User: How can a small helical binder grip a surface where greasy side chains lie beside polar and acidic ones? The target is a carrier domain-containing protein from Paenibacillus.

Target: MLRKQPCLERIQNLIHQKIPDYDKQRINANSLLKEIWIQMSSMQMITFVVELEAEFGLELPDELVGNMTGSHLTLSDLADLIKSHQECL

Starting minibinder: SRERIEETLRDAAILADVAREQGNPAILRRAEELSADVARILETAEREGLSDEEVNPQLPVALKRFMGFVIDNPEFLRAFEAERRAQ

In silico complex, binder last:
């Protein structure tokens, strides 16, 4: 079922929509969020955050949003955080 | 970084211009508030000598607040992207 796509794949699709010129095959579970954000304008980054929240029906904490460009989080880490929020709710 | 803050200040000016052209005073007021917040963040960054690797945590939060206000207005968002691309 397409709605049941792995969380990581849904995140990857959103990133590709924002930076389609970025090498799609280099975006994987181990990709660092900060290296992806460097390829985005600040508006692209925040649009991605808002679309991510809408995609998963959650609200990311301001601390996470404010530190995404400076953190060492991977896409897998982001997927895990999203899953954790959904399970708690 | 200062470069991202300056980019965001330019984007806020474009947001205000688009809101003005569409005759949307609520969005215009929000874009002007964003501009003021980003300008304050820039002044702080200049005074404190933030490195290119540092990201002022307040900048993404201010942008997200504005985006939350306009996310349900696709006509405005498309006009912004078109104007930004034209630069």
């Amino acid at each position: 079922m397409l709605r049941k796509q792995p969380c990581l794949e849904r995140i990857q699709n959103l990133i590709h929509q924002k930076i389609p010129d970025y090498d799609k095959q280099r975006i994987n579970a181990n990709s660092l969020l900060k290296e992806i954000w460097i390829q985005m304008s600040s508006m692209q980054m925040i649009t991605f955050v808002v679309e991510l929240e809408a995609e998963f029906g959650l609200e990311l904490p301001d601390e996470l949003v404010g530190n995404m460009t400076g953190s060492h989080l991977t896409l897998s880490d982001l997927a895990d955080l999203i899953k954790s929020h959904q399970e708690c709710l | 970084s200062r470069e991202r803050i300056e980019e965001t200040l330019r984007d806020a000016a474009i947001l205000a211009d688009v809101a003005r052209e569409q005759g949307n005073p609520a969005i215009l007021r929000r874009a002007e508030e964003l501009s003021a917040d980003v300008a304050r963040i820039l002044e702080t960054a200049e005074r404190e000598g933030l490195s290119d690797e540092e990201v002022n945590p307040q900048l993404p939060v201010a942008l997200k607040r504005f985006m939350g206000f306009v996310i349900d207005n696709p006509e405005f968002l498309r006009a912004f992207e078109a104007e930004r691309r034209a630069q």

Advisor: It has to cover nonpolar surface while leaving polar groups a partner or access to water. Every structure and binding effect here is computed, and none is measured.

User: Would the binder variant Pro60→Phe bind more weakly than the starting design, or more strongly?

Advisor: More strongly, most likely. In binder helix 3, proline rests on target Val65 and Gly66. Phenylalanine keeps Val65 and reaches target Met45, Ile46, Val49 and Thr69. Covering this largely hydrophobic patch probably outweighs the packing lost at binder Leu63 and Met67. This variant becomes the current lead.

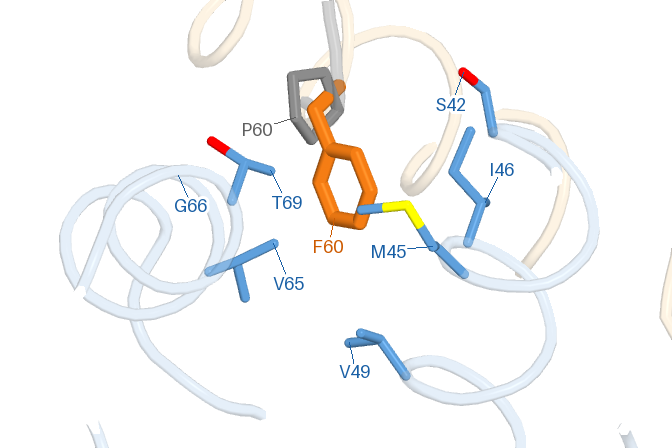
Pro60→Phe, with the old side chain gray, the new one orange, and target residues including Met45, Ile46 and Val65 blue. Throughout, dashed lines are the polar contacts of just the one model drawn; the discussion ignores those that don't recur across predictions.

User: Is the Arg4→Pro variant predicted to bind more strongly?

Advisor: No, it appears comparable. Arginine, in binder helix 1, hydrogen-bonds to the target's Met40 backbone and lies against Ser42 and Met45. Proline makes no lasting contact, so those interactions seem dispensable.

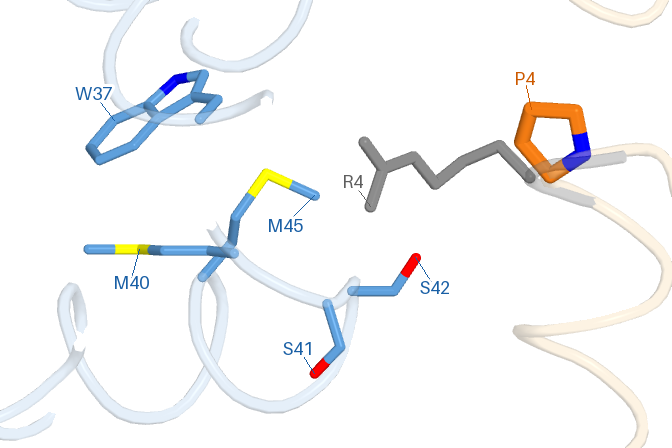
Arg4→Pro beside target Met40, Ser42 and Met45.

User: I'm worried Arg4→Thr might wreck binding. Should I be?

Advisor: No, predicted binding is about the same. Threonine only grazes target Ser42 and gives up the Met40 backbone bond, again suggesting that little depends on this arginine.

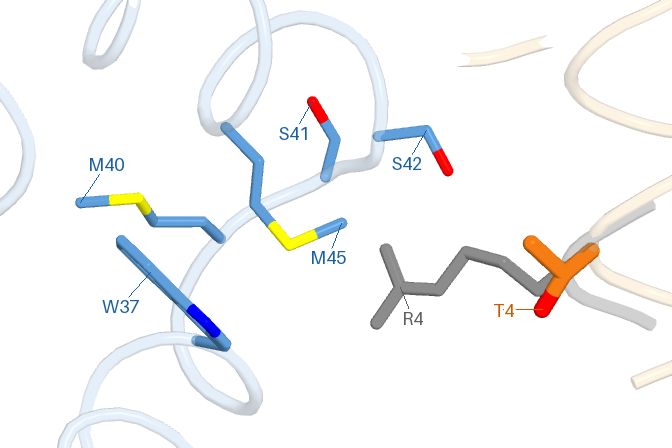
Arg4→Thr near target Met40 and Ser42.

User: With Leu15→Ser, would you call the result a stronger or weaker binder?

Advisor: Weaker, by prediction. This helix 1 leucine merely brushes target Met43, and serine has no stable contact. Packing also shifts along binder helix 3, where Phe60 loses target Val49. Leucine may support the binder's own fold, since its direct contact hardly explains the drop.

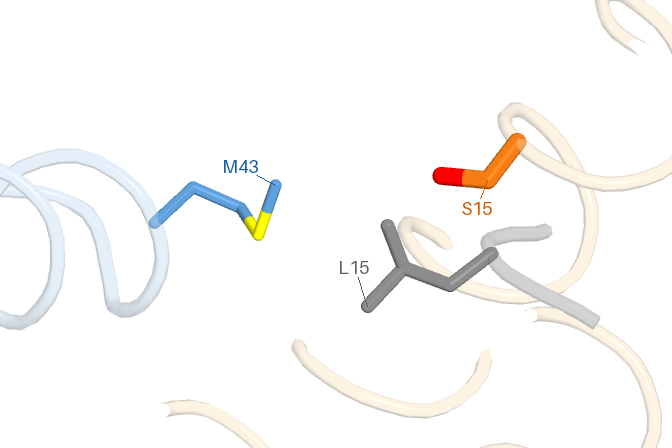
Leu15→Ser with target Met43.

User: Is Gly68→Leu an upgrade over the current lead?

Advisor: No, it's a predicted downgrade. Glycine, in helix 3, scarcely reaches target Val50, whereas leucine settles against it. The added contact does not explain the result.

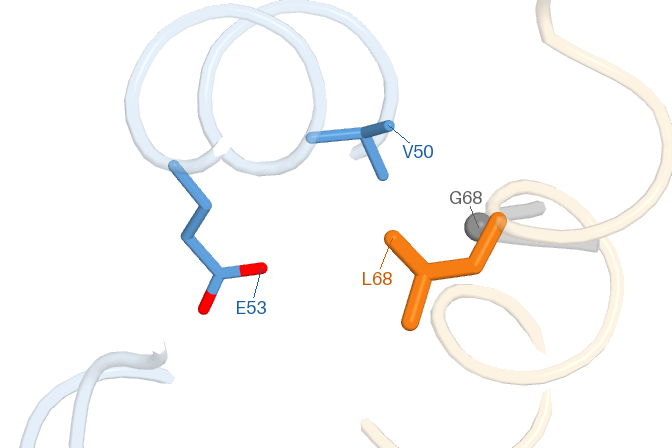
Gly68→Leu beside target Val50 and Glu53.

User: Would the Glu7→Ile variant bind more weakly or more strongly?

Advisor: Probably neither; the predictions are roughly equal. Glutamate in helix 1 touches target Ser41 and hydrogen-bonds to Ser42, while isoleucine meets Ile38 instead. The binder shifts and its Asp11 takes up bonding to target Ser42, which may compensate.

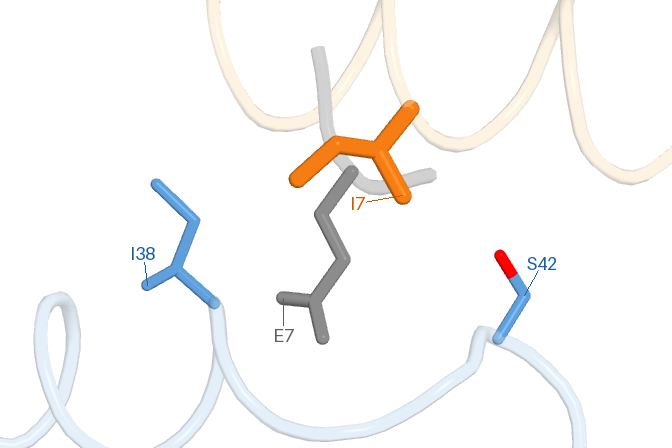
Glu7→Ile near target Ile38 and Ser42, with the old binder overlaid on the new pose.

User: Is the Thr8→Leu variant predicted to bind more strongly?

Advisor: Yes, it appears to. This helix 1 position trades a hydrogen bond to target Ser42 for packing against it, and binder Lys64 gains contact with target Ile46. A surface hydrogen bond competes with water, so nonpolar coverage may be worth more, and leucine also favors a helix. The substitution joins the current lead.

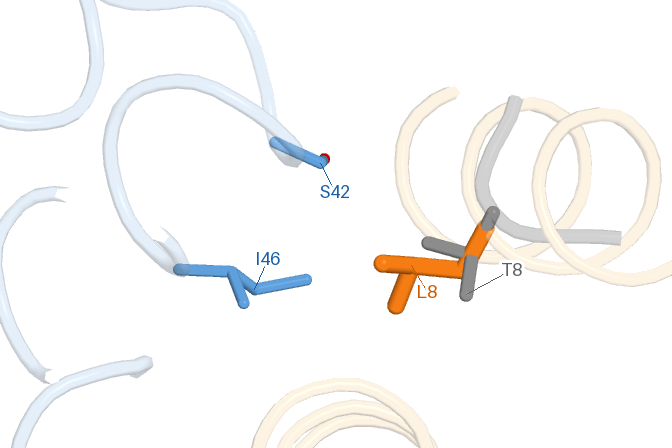
Thr8→Leu with target Ser42 and Ile46.

User: Should I worry that Arg4→Lys might spoil binding?

Advisor: No, it is expected to leave binding alone. In the current lead, arginine hydrogen-bonds to the backbone of target Trp37 and Met40. Lysine keeps the charge but finds no steady partner, and is tolerated like proline and threonine.

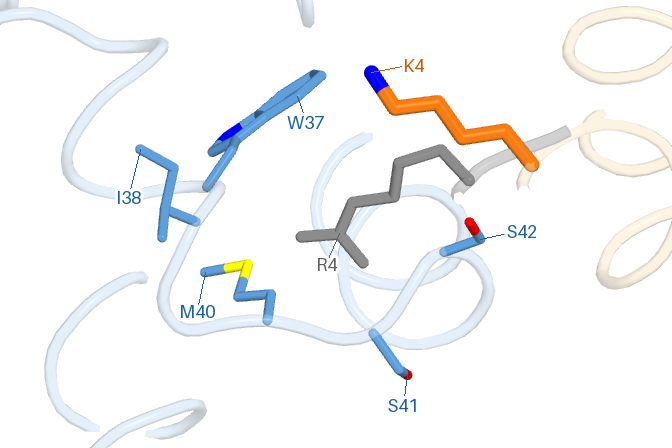
Arg4→Lys near target Trp37 and Met40.

User: Would Phe60→Trp make a stronger or weaker binder?

Advisor: A weaker one, as modelled. Tryptophan covers most of the same patch but loses target Trp37, while binder Val61 parts from target Val65. The larger ring may fit less neatly, so phenylalanine stays.

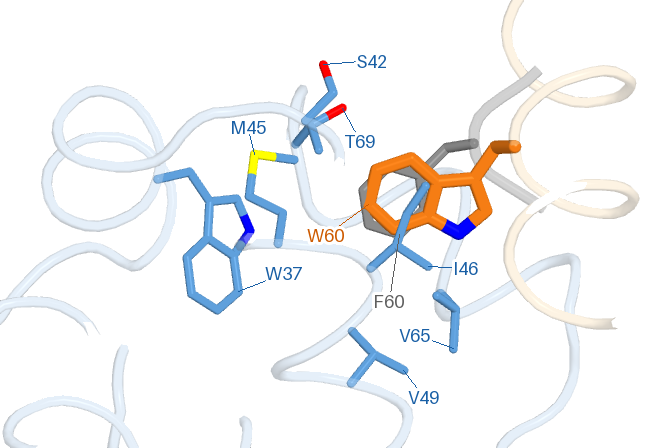
Phe60→Trp among target Trp37, Met45, Ile46 and Val65.

User: Is Asp11→Ile an upgrade for binding?

Advisor: No, it's a predicted sideways move. Either side chain reaches from helix 1 to target Met43. Isoleucine should suit methionine, but binder Glu7 and Leu8 lose interactions with target Ser42, and binder Phe60 loses target Thr69, perhaps cancelling any benefit.

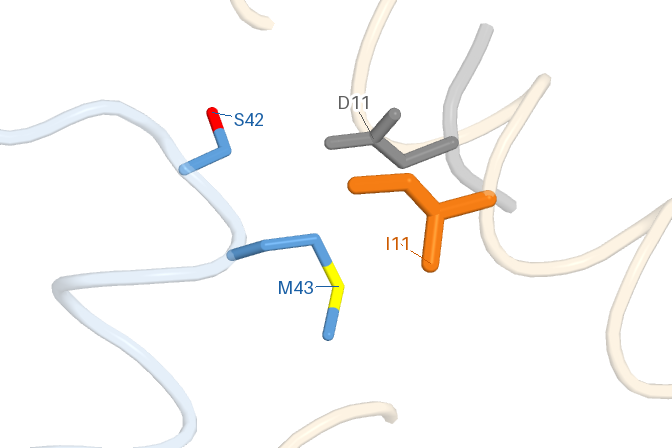
Asp11→Ile beside target Ser42 and Met43.

User: Would the Gly68→Arg variant bind more weakly than the current lead, or more strongly?

Advisor: More strongly, the predictions say. Where glycine just skims target Val50, arginine lies against it, forms salt bridges with target Glu53 and Glu59, and hydrogen-bonds to the Leu58 backbone. Leucine also reaches Val50 yet fares worse, so charge and hydrogen bonding probably supply the gain. Arg68 is carried forward.

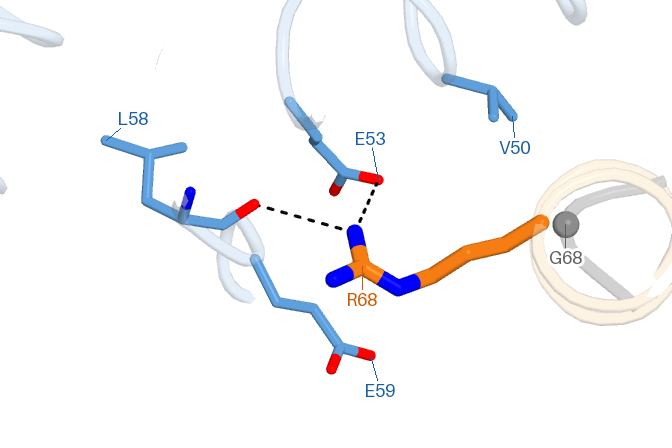
Gly68→Arg with target Val50, Glu53, Leu58 and Glu59.

User: Is Arg84→Lys predicted to strengthen binding?

Advisor: No, it looks comparable. Arginine in helix 4 only brushes target Ser41 and Met43, and lysine brushes Met43 alone. This is a conservative change at the fringe of the interface.

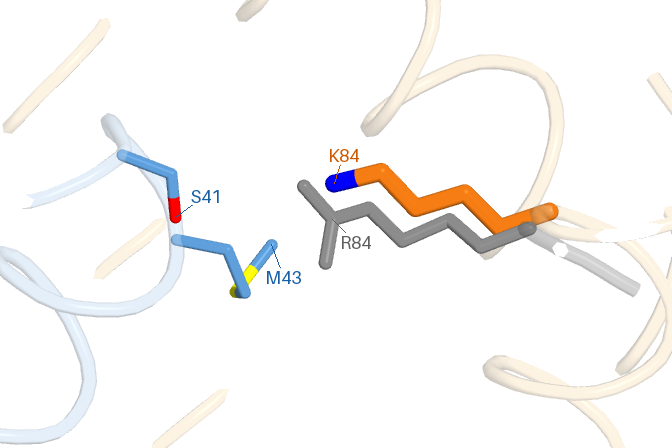
Arg84→Lys near target Ser41 and Met43.

User: I'm worried Lys64→Val might hurt binding. Should I be?

Advisor: No, it is predicted to enhance it. Valine keeps this helix 3 position against target Ile46, Val49 and Val65, giving up Val50 and a salt bridge to Glu53. Binder Arg68 still pairs with that glutamate and moves its backbone bond from target Leu58 to Leu60. A compact nonpolar residue plausibly suits these greasy neighbors better than a charged one. Val64 enters the current lead.

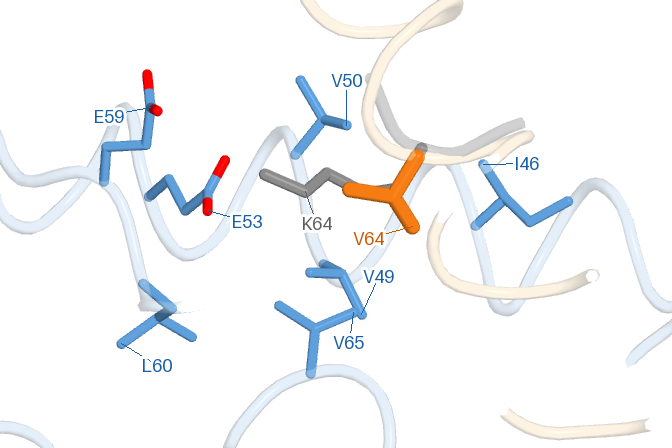
Lys64→Val among target Ile46, Val49, Glu53 and Val65.

User: With Leu63→Arg, would you expect a stronger or weaker binder?

Advisor: Far weaker, by prediction. Both residues reach from helix 3 to target Ile46, and arginine adds a hydrogen bond to Ser42. However, binder Arg4 and Glu7 lose their bonds to the target backbone. Other variants shed such bonds harmlessly, so the likelier cost is crowding a long, charged side chain into a nonpolar spot.

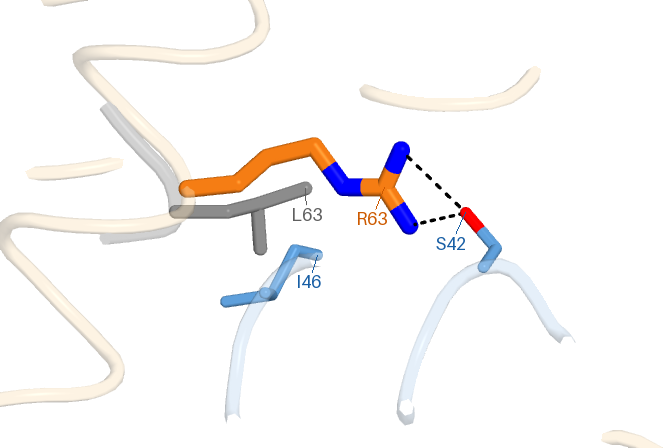
Leu63→Arg beside target Ser42 and Ile46.

User: Is Phe80→Tyr an upgrade over the current lead?

Advisor: No, computed binding stays about level. Both rings sit against target Met43 from helix 4. Binder Leu15 also closes on that methionine in this variant, without evident benefit.

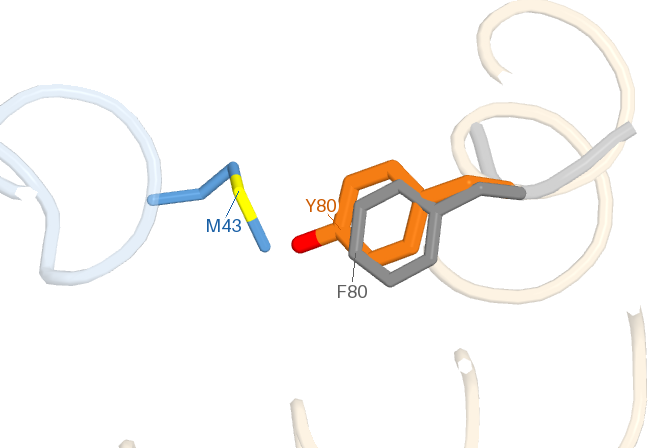
Phe80→Tyr with target Met43.

User: Would the Glu7→Thr variant bind more weakly or more strongly?

Advisor: Probably neither; it is modelled as roughly equal. Glutamate hydrogen-bonds to the side chain and backbone of target Ser42, which threonine hardly reaches. Binder Arg4 loses its backbone bonds too, suggesting that this polar network adds little.

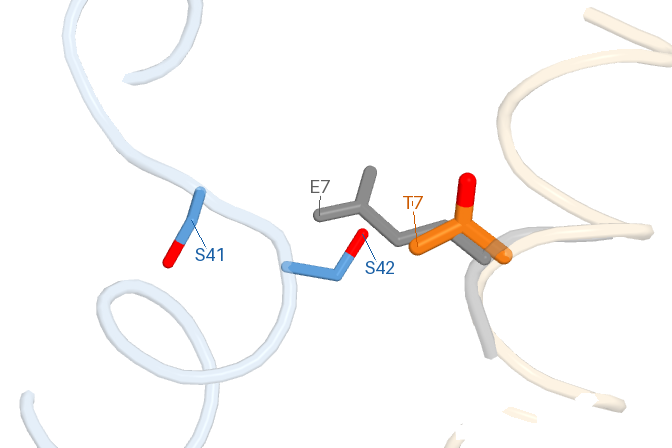
Glu7→Thr near target Ser41 and Ser42.

User: Is the Arg68→Leu variant predicted to bind more strongly?

Advisor: No, it appears to bind more weakly. Leucine forfeits the salt bridges to target Glu53 and Glu59 and the bond to the target's Leu60 backbone, keeping only glancing contact with Val50 and the glutamates. That supports a role for arginine's charged tip, and Arg68 stays.

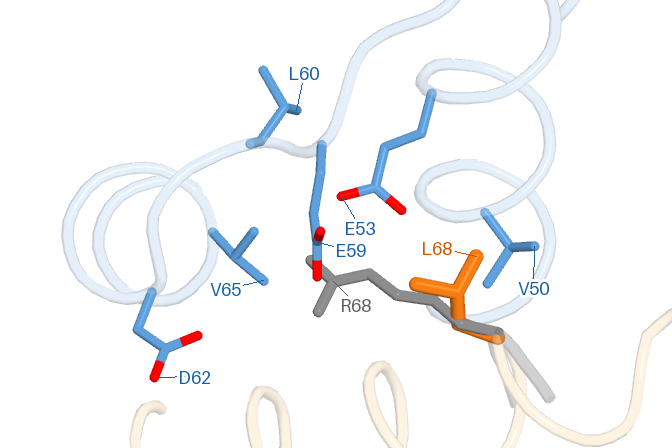
Arg68→Leu with target Val50, Glu53, Glu59 and Leu60.

User: Which design comes out best, and what does this target want from a binder?

Advisor: The best carries Thr8→Leu + Pro60→Phe + Lys64→Val + Gly68→Arg. It is predicted to bind far better than the start, with a confidently modelled interface.

Final sequence: SRERIEELLRDAAILADVAREQGNPAILRRAEELSADVARILETAEREGLSDEEVNPQLFVALVRFMRFVIDNPEFLRAFEAERRAQ

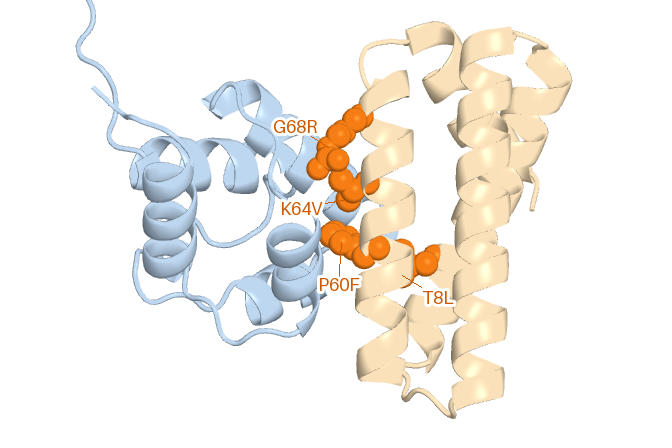
The whole final complex, with the target pale blue, the binder pale orange and side chains that differ from the start as orange spheres.

The predictions favor an interface carried by binder helix 3, with a nonpolar center and a positive edge. Binder Phe60, Leu63 and Val64 cover the target patch around Ile46, Val49 and Val65, while binder Arg68 meets target Glu53 and Glu59. Binder Met67 and Ile71 extend the packing, and binder Arg65 pairs with target Asp62, though no variant tests them.

In binder helix 1, the predictions prefer leucine at positions 8 and 15. Binder positions 4, 7, 11, 80 and 84 tolerate the substitutions tried, even when hydrogen bonds disappear.

Above all, the predictions argue against arginine at binder position 63. They also disfavor tryptophan or proline at 60, lysine at 64, leucine at 68 and serine at 15. Extra contact seems to help only when the side chain's size and polarity match the surface it meets.